The target is a ZnF_CDGSH domain-containing protein from the tapeworm family Taeniidae, and the sequence used here may represent just one domain of it.

Target sequence: DECTTQCSPRPCEIIGLTIFSGVSAALGYSVYFTIKNRCFPHHINKLIKKDQEKVVDFIEIESIGRKGVYCRCWKSKKFPLCDGTHNAHNTETGDNVGPLIIEAKKNA

The binder is an antibody Fv, with residues numbered sequentially along each chain. The prefixes H: and L: mark its heavy and light chains, and unprefixed residues belong to the target. All structures and binding effects described here come from computation rather than measurement.

Starting design: VH: DVQLVESGGGLVQPGGSRKLSCAASGFTFSDYSMHWVRQAPEKGLEWVAYIKSKDDDDYYADTVKGRFTISRDNPKNTLFLQMTSLRSEDTAMYYCAREKTSEDPYHDFMDVWGAGTTVTVSS VL: DIQLTQSPASLAVSLGQRVTISCRASESVDPNGYVRLQWYQQKPGQPPKLLIYAADNLHSGVPARFSGSGSGTDFSLNIHPVEEDDIAMYFCQQDHTFPLTFGGGTKLEIK

This is the structural model for those sequences.
Amino acid sequence: DECTTQCSPRPCEIIGLTIFSGVSAALGYSVYFTIKNRCFPHHINKLIKKDQEKVVDFIEIESIGRKGVYCRCWKSKKFPLCDGTHNAHNTETGDNVGPLIIEAKKNA
Amino acid sequence: DVQLVESGGGLVQPGGSRKLSCAASGFTFSDYSMHWVRQAPEKGLEWVAYIKSKDDDDYYADTVKGRFTISRDNPKNTLFLQMTSLRSEDTAMYYCAREKTSEDPYHDFMDVWGAGTTVTVSS
Amino acid sequence: DIQLTQSPASLAVSLGQRVTISCRASESVDPNGYVRLQWYQQKPGQPPKLLIYAADNLHSGVPARFSGSGSGTDFSLNIHPVEEDDIAMYFCQQDHTFPLTFGGGTKLEIK
Repeated sequence: DECTTQCSPRPCEIIGLTIFSGVSAALGYSVYFTIKNRCFPHHINKLIKKDQEKVVDFIEIESIGRKGVYCRCWKSKKFPLCDGTHNAHNTETGDNVGPLIIEAKKNA
Repeated sequence: DVQLVESGGGLVQPGGSRKLSCAASGFTFSDYSMHWVRQAPEKGLEWVAYIKSKDDDDYYADTVKGRFTISRDNPKNTLFLQMTSLRSEDTAMYYCAREKTSEDPYHDFMDVWGAGTTVTVSS
Repeated sequence: DIQLTQSPASLAVSLGQRVTISCRASESVDPNGYVRLQWYQQKPGQPPKLLIYAADNLHSGVPARFSGSGSGTDFSLNIHPVEEDDIAMYFCQQDHTFPLTFGGGTKLEIK
């Protein structure tokens, strides 16, 4: 019998327990990640004006002057302006976020 | 070492012309916007002209508009200021300056200046 | 055109004291909150040197005794404690709109 020779009670129990433990760990991690994603959604905007239904900012072109530098990381303390926080965001998360730069073109 | 060296100054009669040069070294010149700033004897600083690193947009102070032309020769790492219809009020030390961008916060300033070249307009 | 008015035009202080130099703009240099005002130091016989950018950001290599503040139209450069090496002209500069402009300068001397 293959189970008696190759999977004797001790080897078969060890193999069976190992497989069962692996499946339980995988199921546990799956349940954990499912609950985490349902309870902690992956919001792009985690910080800015969360008391509003939608965050919208309006900038008059004339007020920009020579150059405007705007946040694309959703973490600037001067939102919608860039304050350099995207650098900390990138270091923390391995991301590559930079600002939006608007600059007047004289001869366009 | 990042360096800017101005040349081409000297004595010029009113109504005359003069072309200033600024030789750049130690950095990739074509990546940087550049300024000319002047300072009359015993006076303050006056911004004169600006040329962007991209698209050749140029901007001038009202006091020189129509008389001065800023230009650049990127292969030769050289900035120019062509001055025409010179007046006694144009007598000054002329500095070239490199514009640098900080990334924290994202902002521009003139970080490297040359030692300047003097233009004297006198009859 | 944005004009910058500095005050005082000159001052003399004792070593170790605090100096405050004022710069007032004729129009806001941060109408959208993006402040575009710099401070430059010019020692005798030298070209200008950047001290502070964006009103309150200390440039690399500048001693911590220099600081800047302000918003809108009113800005200040603060030096404390004043040292012998700080004898110079100080200029504010805006680059919000063309033409770029400098303040008239403030001469700092030690008593």

The site mixes charged and nonpolar surfaces. At the start, the target's Arg66 forms salt bridges with H:Glu99 and L:Asp95, Lys67 with H:Asp108, and Lys106 with H:Asp58. H:Tyr106 rests against Val69, Pro99 and Ile101, while L:Tyr34 covers Val69 and Leu81. This sequence is the first working design.

## Design 1: H:E103M/L:T97E

If you make H:E103M/L:T97E, predicted binding goes down. In CDR-H3, the backbone of H:Glu103 hydrogen-bonds to Asn87. Methionine gives up this bond and leans on Pro99, which H:Tyr106 leaves as it gains contact with Lys67. L:Thr97 only grazes Gly65, and glutamate finds no lasting partner. Either mutation could be responsible, and neither is kept.

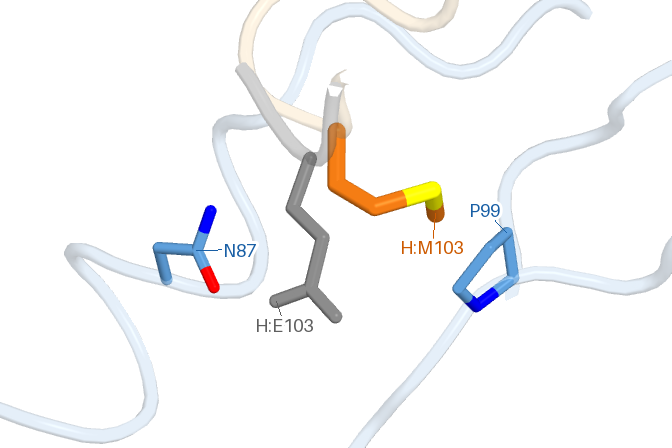
H:E103M beside Asn87 and Pro99, with the old side chain in gray, the new one in orange and target residues in blue. Here and below, any dashes link polar atoms that lie close in one sampled model; only those that persist from model to model count as bonds in the text.

## Design 2: H:D58Q/L:R36E

With H:D58Q/L:R36E included, the binder is expected to underperform the working design. Neutral glutamine loses the salt bridge and backbone hydrogen bond that H:Asp58 makes to Lys106. Reversing the charge of L:Arg36 removes a repulsion with Arg66, but the glutamate gains no stable contact. The lost Lys106 pairing plausibly outweighs that relief, and both mutations are dropped.

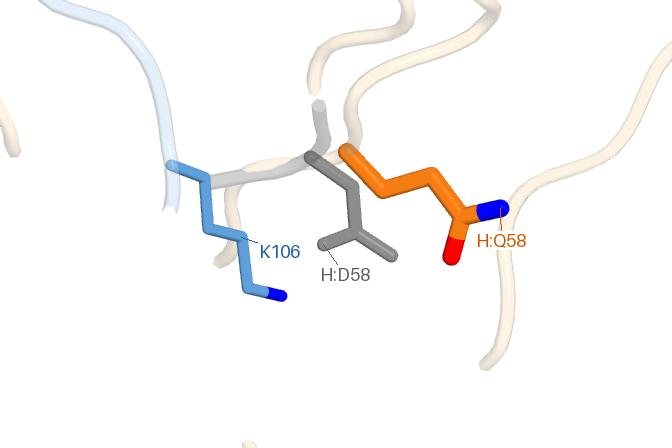
H:D58Q shown with Lys106.

## Design 3: H:P105N

If H:P105N is introduced, the computed verdict is improved binding. H:Pro105 scarcely reaches Asp83, whereas asparagine settles against it. The neighboring H:Tyr106 also gains a backbone hydrogen bond to Lys67. Removing proline's rigid ring probably lets CDR-H3 fit the surface more closely. This becomes the working design.

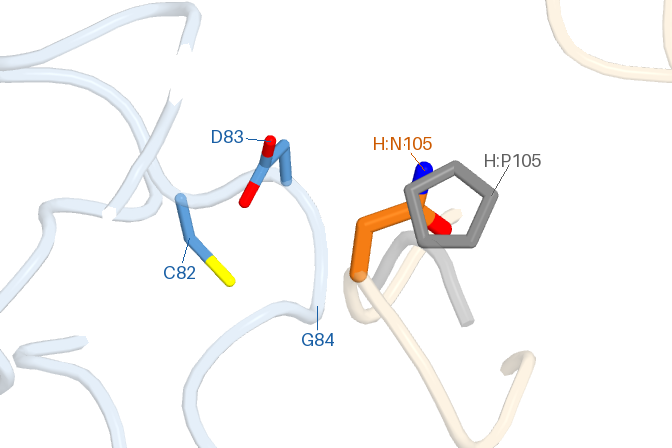
H:P105N shown with Cys82, Asp83 and Gly84.

## Design 4: H:K52R/H:Y59F/H:S102T/L:H96Y

Modeling suggests that, with H:K52R/H:Y59F/H:S102T/L:H96Y, the binder gains affinity. H:Arg52 keeps the lysine's salt bridge to Glu103 and hydrogen bond to the Ala104 backbone, and adds packing against Glu103, which H:Lys54 now also pairs with. H:Phe59 loses the tyrosine's hydrogen bonds to the target backbone but lies along both Lys105 and Lys106. Neither serine nor threonine at H:102 holds a contact.

L:Tyr96 retains the histidine's main-chain bond with Arg66, and its larger side chain reaches Ser63 and Gly65, hydrogen-bonding to the Ser63 backbone. Broader packing may explain the gain, although no single mutation can be credited. All four are carried forward.

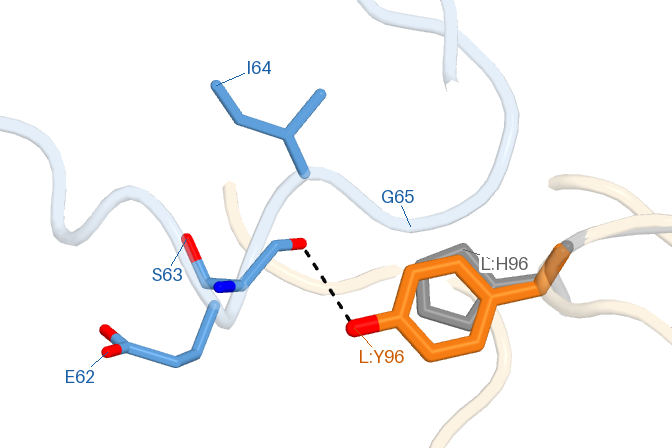
L:H96Y shown with Glu62, Ser63, Ile64 and Gly65.

## Design 5: L:Y34R/L:Y96F

What happens with L:Y34R/L:Y96F is that predicted binding stays about level. Arginine, whose long stem is nonpolar, covers Val69 and Leu81 as L:Tyr34 does. L:Phe96 lacks the hydroxyl that bonds to Ser63 but lies against Ser63, Ile64 and Gly65, suggesting that the ring matters more than the hydroxyl. The working design is unchanged.

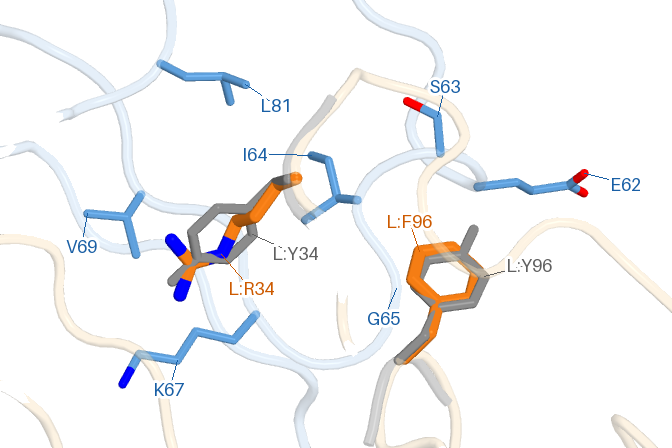
L:Y96F and L:Y34R shown with Glu62 to Gly65, Lys67, Val69 and Leu81.

## Design 6: H:T101E

Introduced into this binder, H:T101E is a setback for predicted binding. H:Thr101 brushes Lys67, and glutamate makes no steady contact despite its complementary charge. Elsewhere, H:Asn105 leaves Cys82 and Asp83, and H:Tyr50 loses its hydrogen bond to Arg66. The cost seems to be indirect, through a shift of CDR-H3 in this background. Threonine stays.

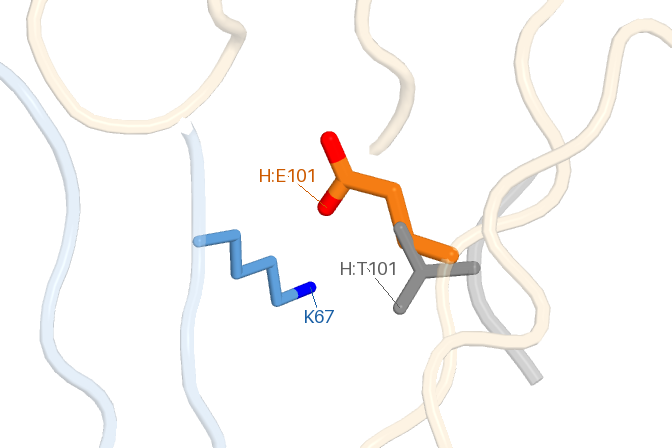
H:T101E shown with Lys67.

## Design 7: L:Y34R

If you make L:Y34R alone, predicted binding stays put. Arginine again takes over the tyrosine's contacts with Val69 and Leu81, so this patch apparently does not require an aromatic ring. H:Asn105 loses Cys82 while holding on to Asp83, and L:Arg36 moves off Lys67. The mutation is not adopted.

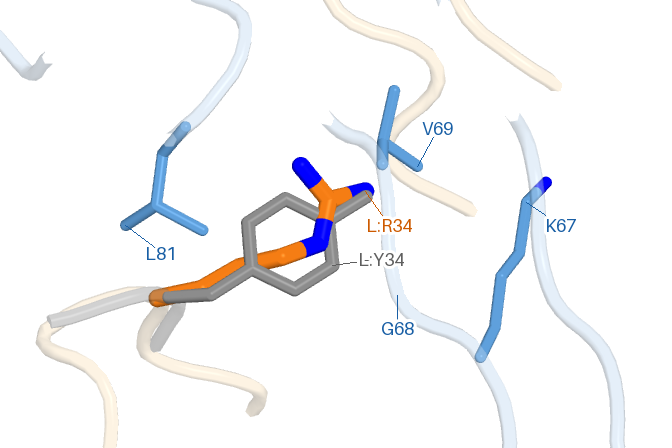
L:Y34R shown with Lys67, Gly68, Val69 and Leu81.

## Design 8: H:D104F/L:G33A

With H:D104F/L:G33A present, the binder is predicted to fall behind the working design. Phenylalanine rests on Gly84 and Asn87 but forfeits the main-chain hydrogen bond between H:Asp104 and Gly84. H:Asn105 also comes away from Cys82 and Asp83. L:Ala33, like the glycine, makes only glancing contact. The bulky ring may displace the loop, though its effect is not isolated. Both mutations are discarded.

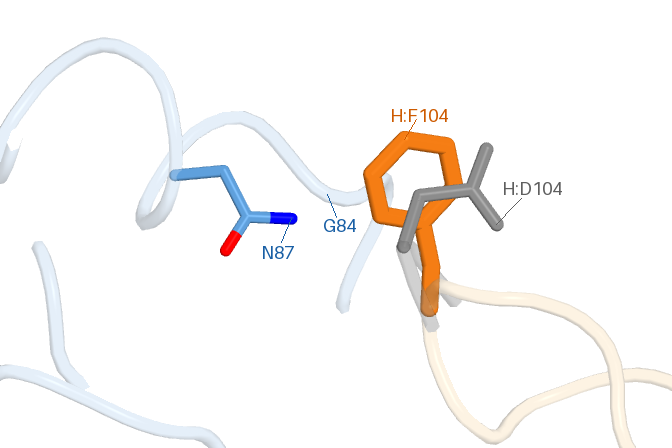
H:D104F shown with Gly84 and Asn87.

## Design 9: H:D57Q/H:D104H/L:N32Q/L:Y96I

If H:D57Q/H:D104H/L:N32Q/L:Y96I is introduced, the computed verdict is impaired binding. H:Gln57 cannot keep the aspartate's salt bridge with Lys105. H:His104 hydrogen-bonds to Asn87, but the main-chain bond to Gly84 and the H:Asn105 packing disappear, as with phenylalanine. L:Ile96 keeps the bond with Arg66 yet loses the tyrosine's reach to Ser63 and Gly65.

L:Gln32 preserves a hydrogen bond to Ser63 and adds contacts with Tyr70 and Leu81, which evidently do not offset the losses. None of these mutations is retained.

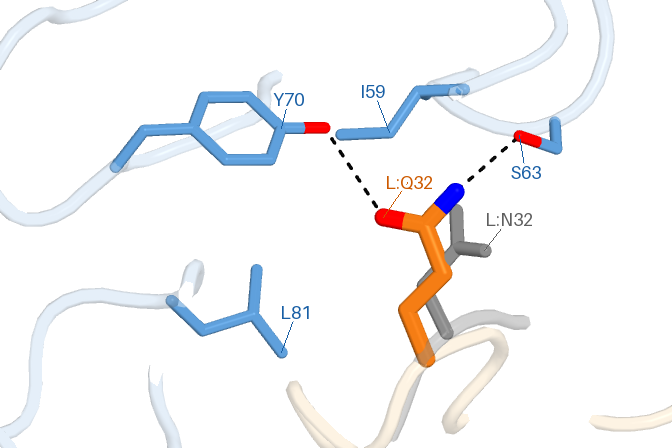
L:N32Q shown with Ile59, Ser63, Tyr70 and Leu81.

## Design 10: H:T101A/L:Y34L

Modeling suggests that, with H:T101A/L:Y34L, the binder loses affinity. Leucine is hydrophobic but apparently too short, losing Val69 and only skimming Leu81, both of which tyrosine and arginine cover. H:Ala101 gives up the threonine's light touch on Lys67, and the H:Asn105 and H:Tyr50 contacts vanish as in design 6. Either mutation may contribute, and the working design stands.

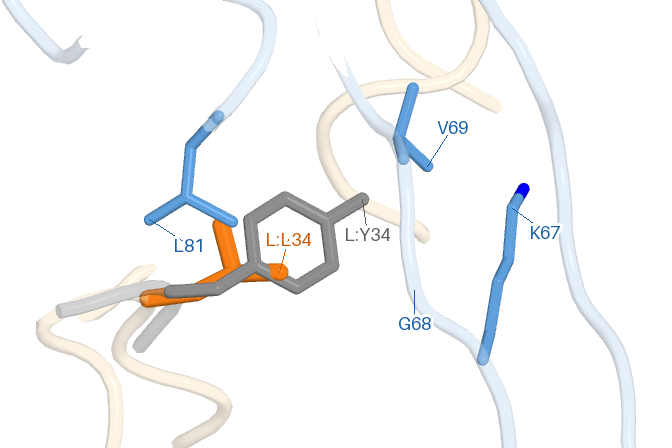
L:Y34L shown with Lys67, Gly68, Val69 and Leu81.

## Design 11: L:Y34R/L:R36M

What happens with L:Y34R/L:R36M is that predicted binding goes up. L:Arg34 maintains the packing on Val69 and Leu81, although its charge sits near Lys67. Methionine makes less contact with Lys67 than L:Arg36 does but removes the positive charge beside Arg66, and H:Asp108 gains a salt bridge to Arg66.

Because L:Y34R alone is neutral, L:R36M probably supplies the benefit by relieving repulsion, perhaps in concert with its partner. Design 2 also removes this charge, but with a glutamate and at the same time as losing the Lys106 salt bridge. The pair enters the working design.

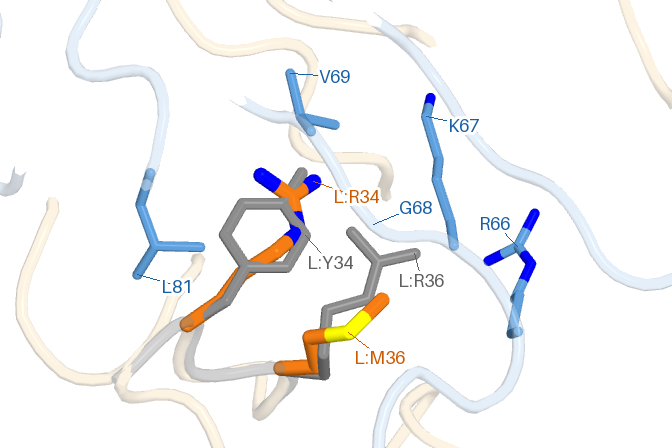
L:Y34R and L:R36M shown with Arg66, Lys67, Gly68, Val69 and Leu81.

## Design 12: H:S33D/H:T101E

Introduced together, H:S33D/H:T101E is a neutral change for predicted binding. H:Ser33 has no steady contact, and aspartate only just reaches Arg66. This time H:Glu101 forms a salt bridge with Lys67, but it also approaches the target's Glu103, so attraction and repulsion may cancel. The contrast with design 6 suggests that this position depends on its surroundings. Neither mutation is kept.

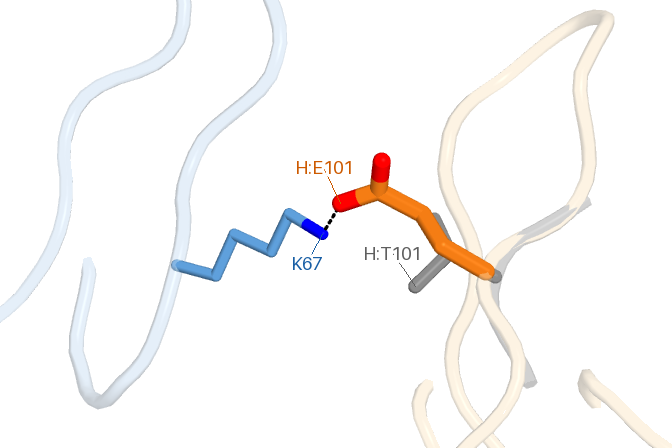
H:T101E shown with Lys67.

## Design 13: H:Leu37's light-chain position

If you make L:L37M, predicted binding holds steady. Neither leucine nor methionine at this CDR-L1 position engages the target, so a conservative exchange has little to alter. Leucine remains.

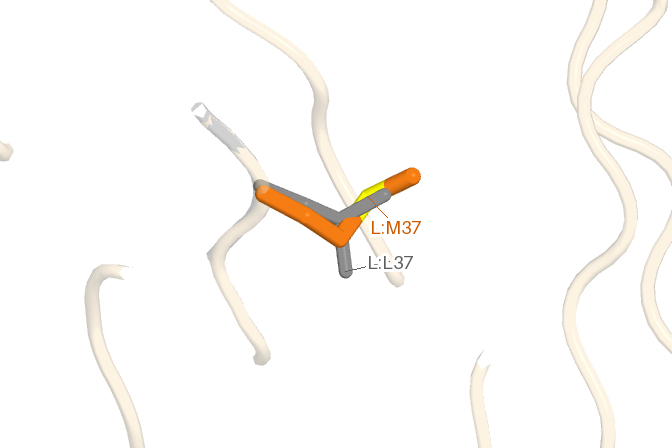
L:L37M, with no target residue close enough to be drawn.

## Design 14: H:E99Q

With H:E99Q included, the binder is expected to track the working design closely. Glutamine loses the salt bridge to Arg66, and the H:Tyr50 hydrogen bond to Arg66 goes too, while L:Asp95 gains a backbone bond to it. The losses alone would suggest a penalty, but L:Asp95 and H:Asp108 may satisfy the arginine well enough. Glutamate is retained.

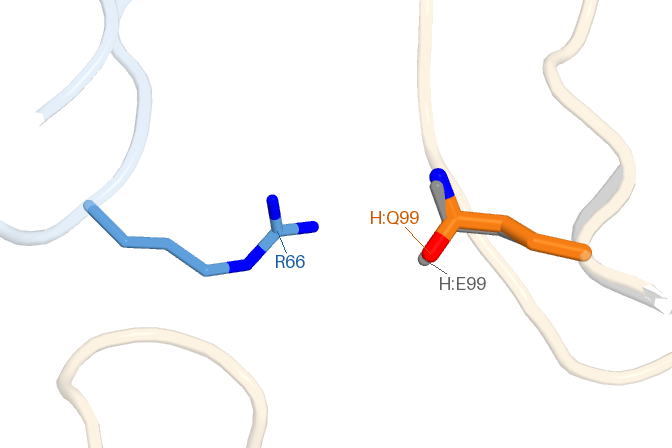
H:E99Q shown with Arg66.

## The final design

Design 11 is the best overall and is predicted to bind far better than the start, with a confidently modeled interface. It carries H:K52R/H:Y59F/H:S102T/H:P105N and L:Y34R/L:R36M/L:H96Y.

Final sequence: VH: DVQLVESGGGLVQPGGSRKLSCAASGFTFSDYSMHWVRQAPEKGLEWVAYIRSKDDDDFYADTVKGRFTISRDNPKNTLFLQMTSLRSEDTAMYYCAREKTTEDNYHDFMDVWGAGTTVTVSS VL: DIQLTQSPASLAVSLGQRVTISCRASESVDPNGRVMLQWYQQKPGQPPKLLIYAADNLHSGVPARFSGSGSGTDFSLNIHPVEEDDIAMYFCQQDYTFPLTFGGGTKLEIK

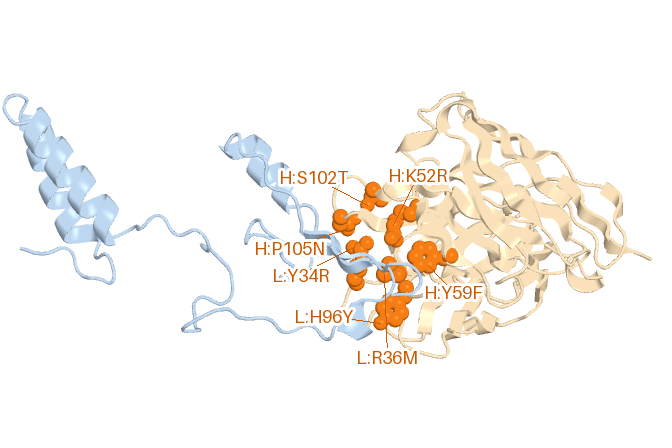
The final complex, with the target in pale blue, the binder in pale orange and side chains that differ from the start as orange spheres.

## What the target favors

The predictions favor an acidic environment around Arg66 and Lys67, provided by L:Asp95, H:Asp108 and H:Glu99, the last of which tolerates glutamine. Uncharged methionine is preferred to arginine at L:36. At the target's C-terminal end, the favored arrangement has H:Asp57, H:Asp58 and H:Phe59 against Lys105 and Lys106, with H:Arg52 and H:Lys54 meeting Glu103.

The packing surfaces suit large side chains: H:Tyr106 over Val69, Pro99 and Ile101, tyrosine or arginine at L:34 over Val69 and Leu81, and tyrosine or phenylalanine at L:96 beside Ser63 and Gly65. In CDR-H3, the models favor H:Asn105 against Cys82 and Asp83, and every design that loses both of those contacts is predicted to bind less well.

The changes to avoid, although seen only in combinations, are rings at H:104, shorter branched side chains at L:34 or L:96, and neutralizing the aspartates that face Lys105 and Lys106.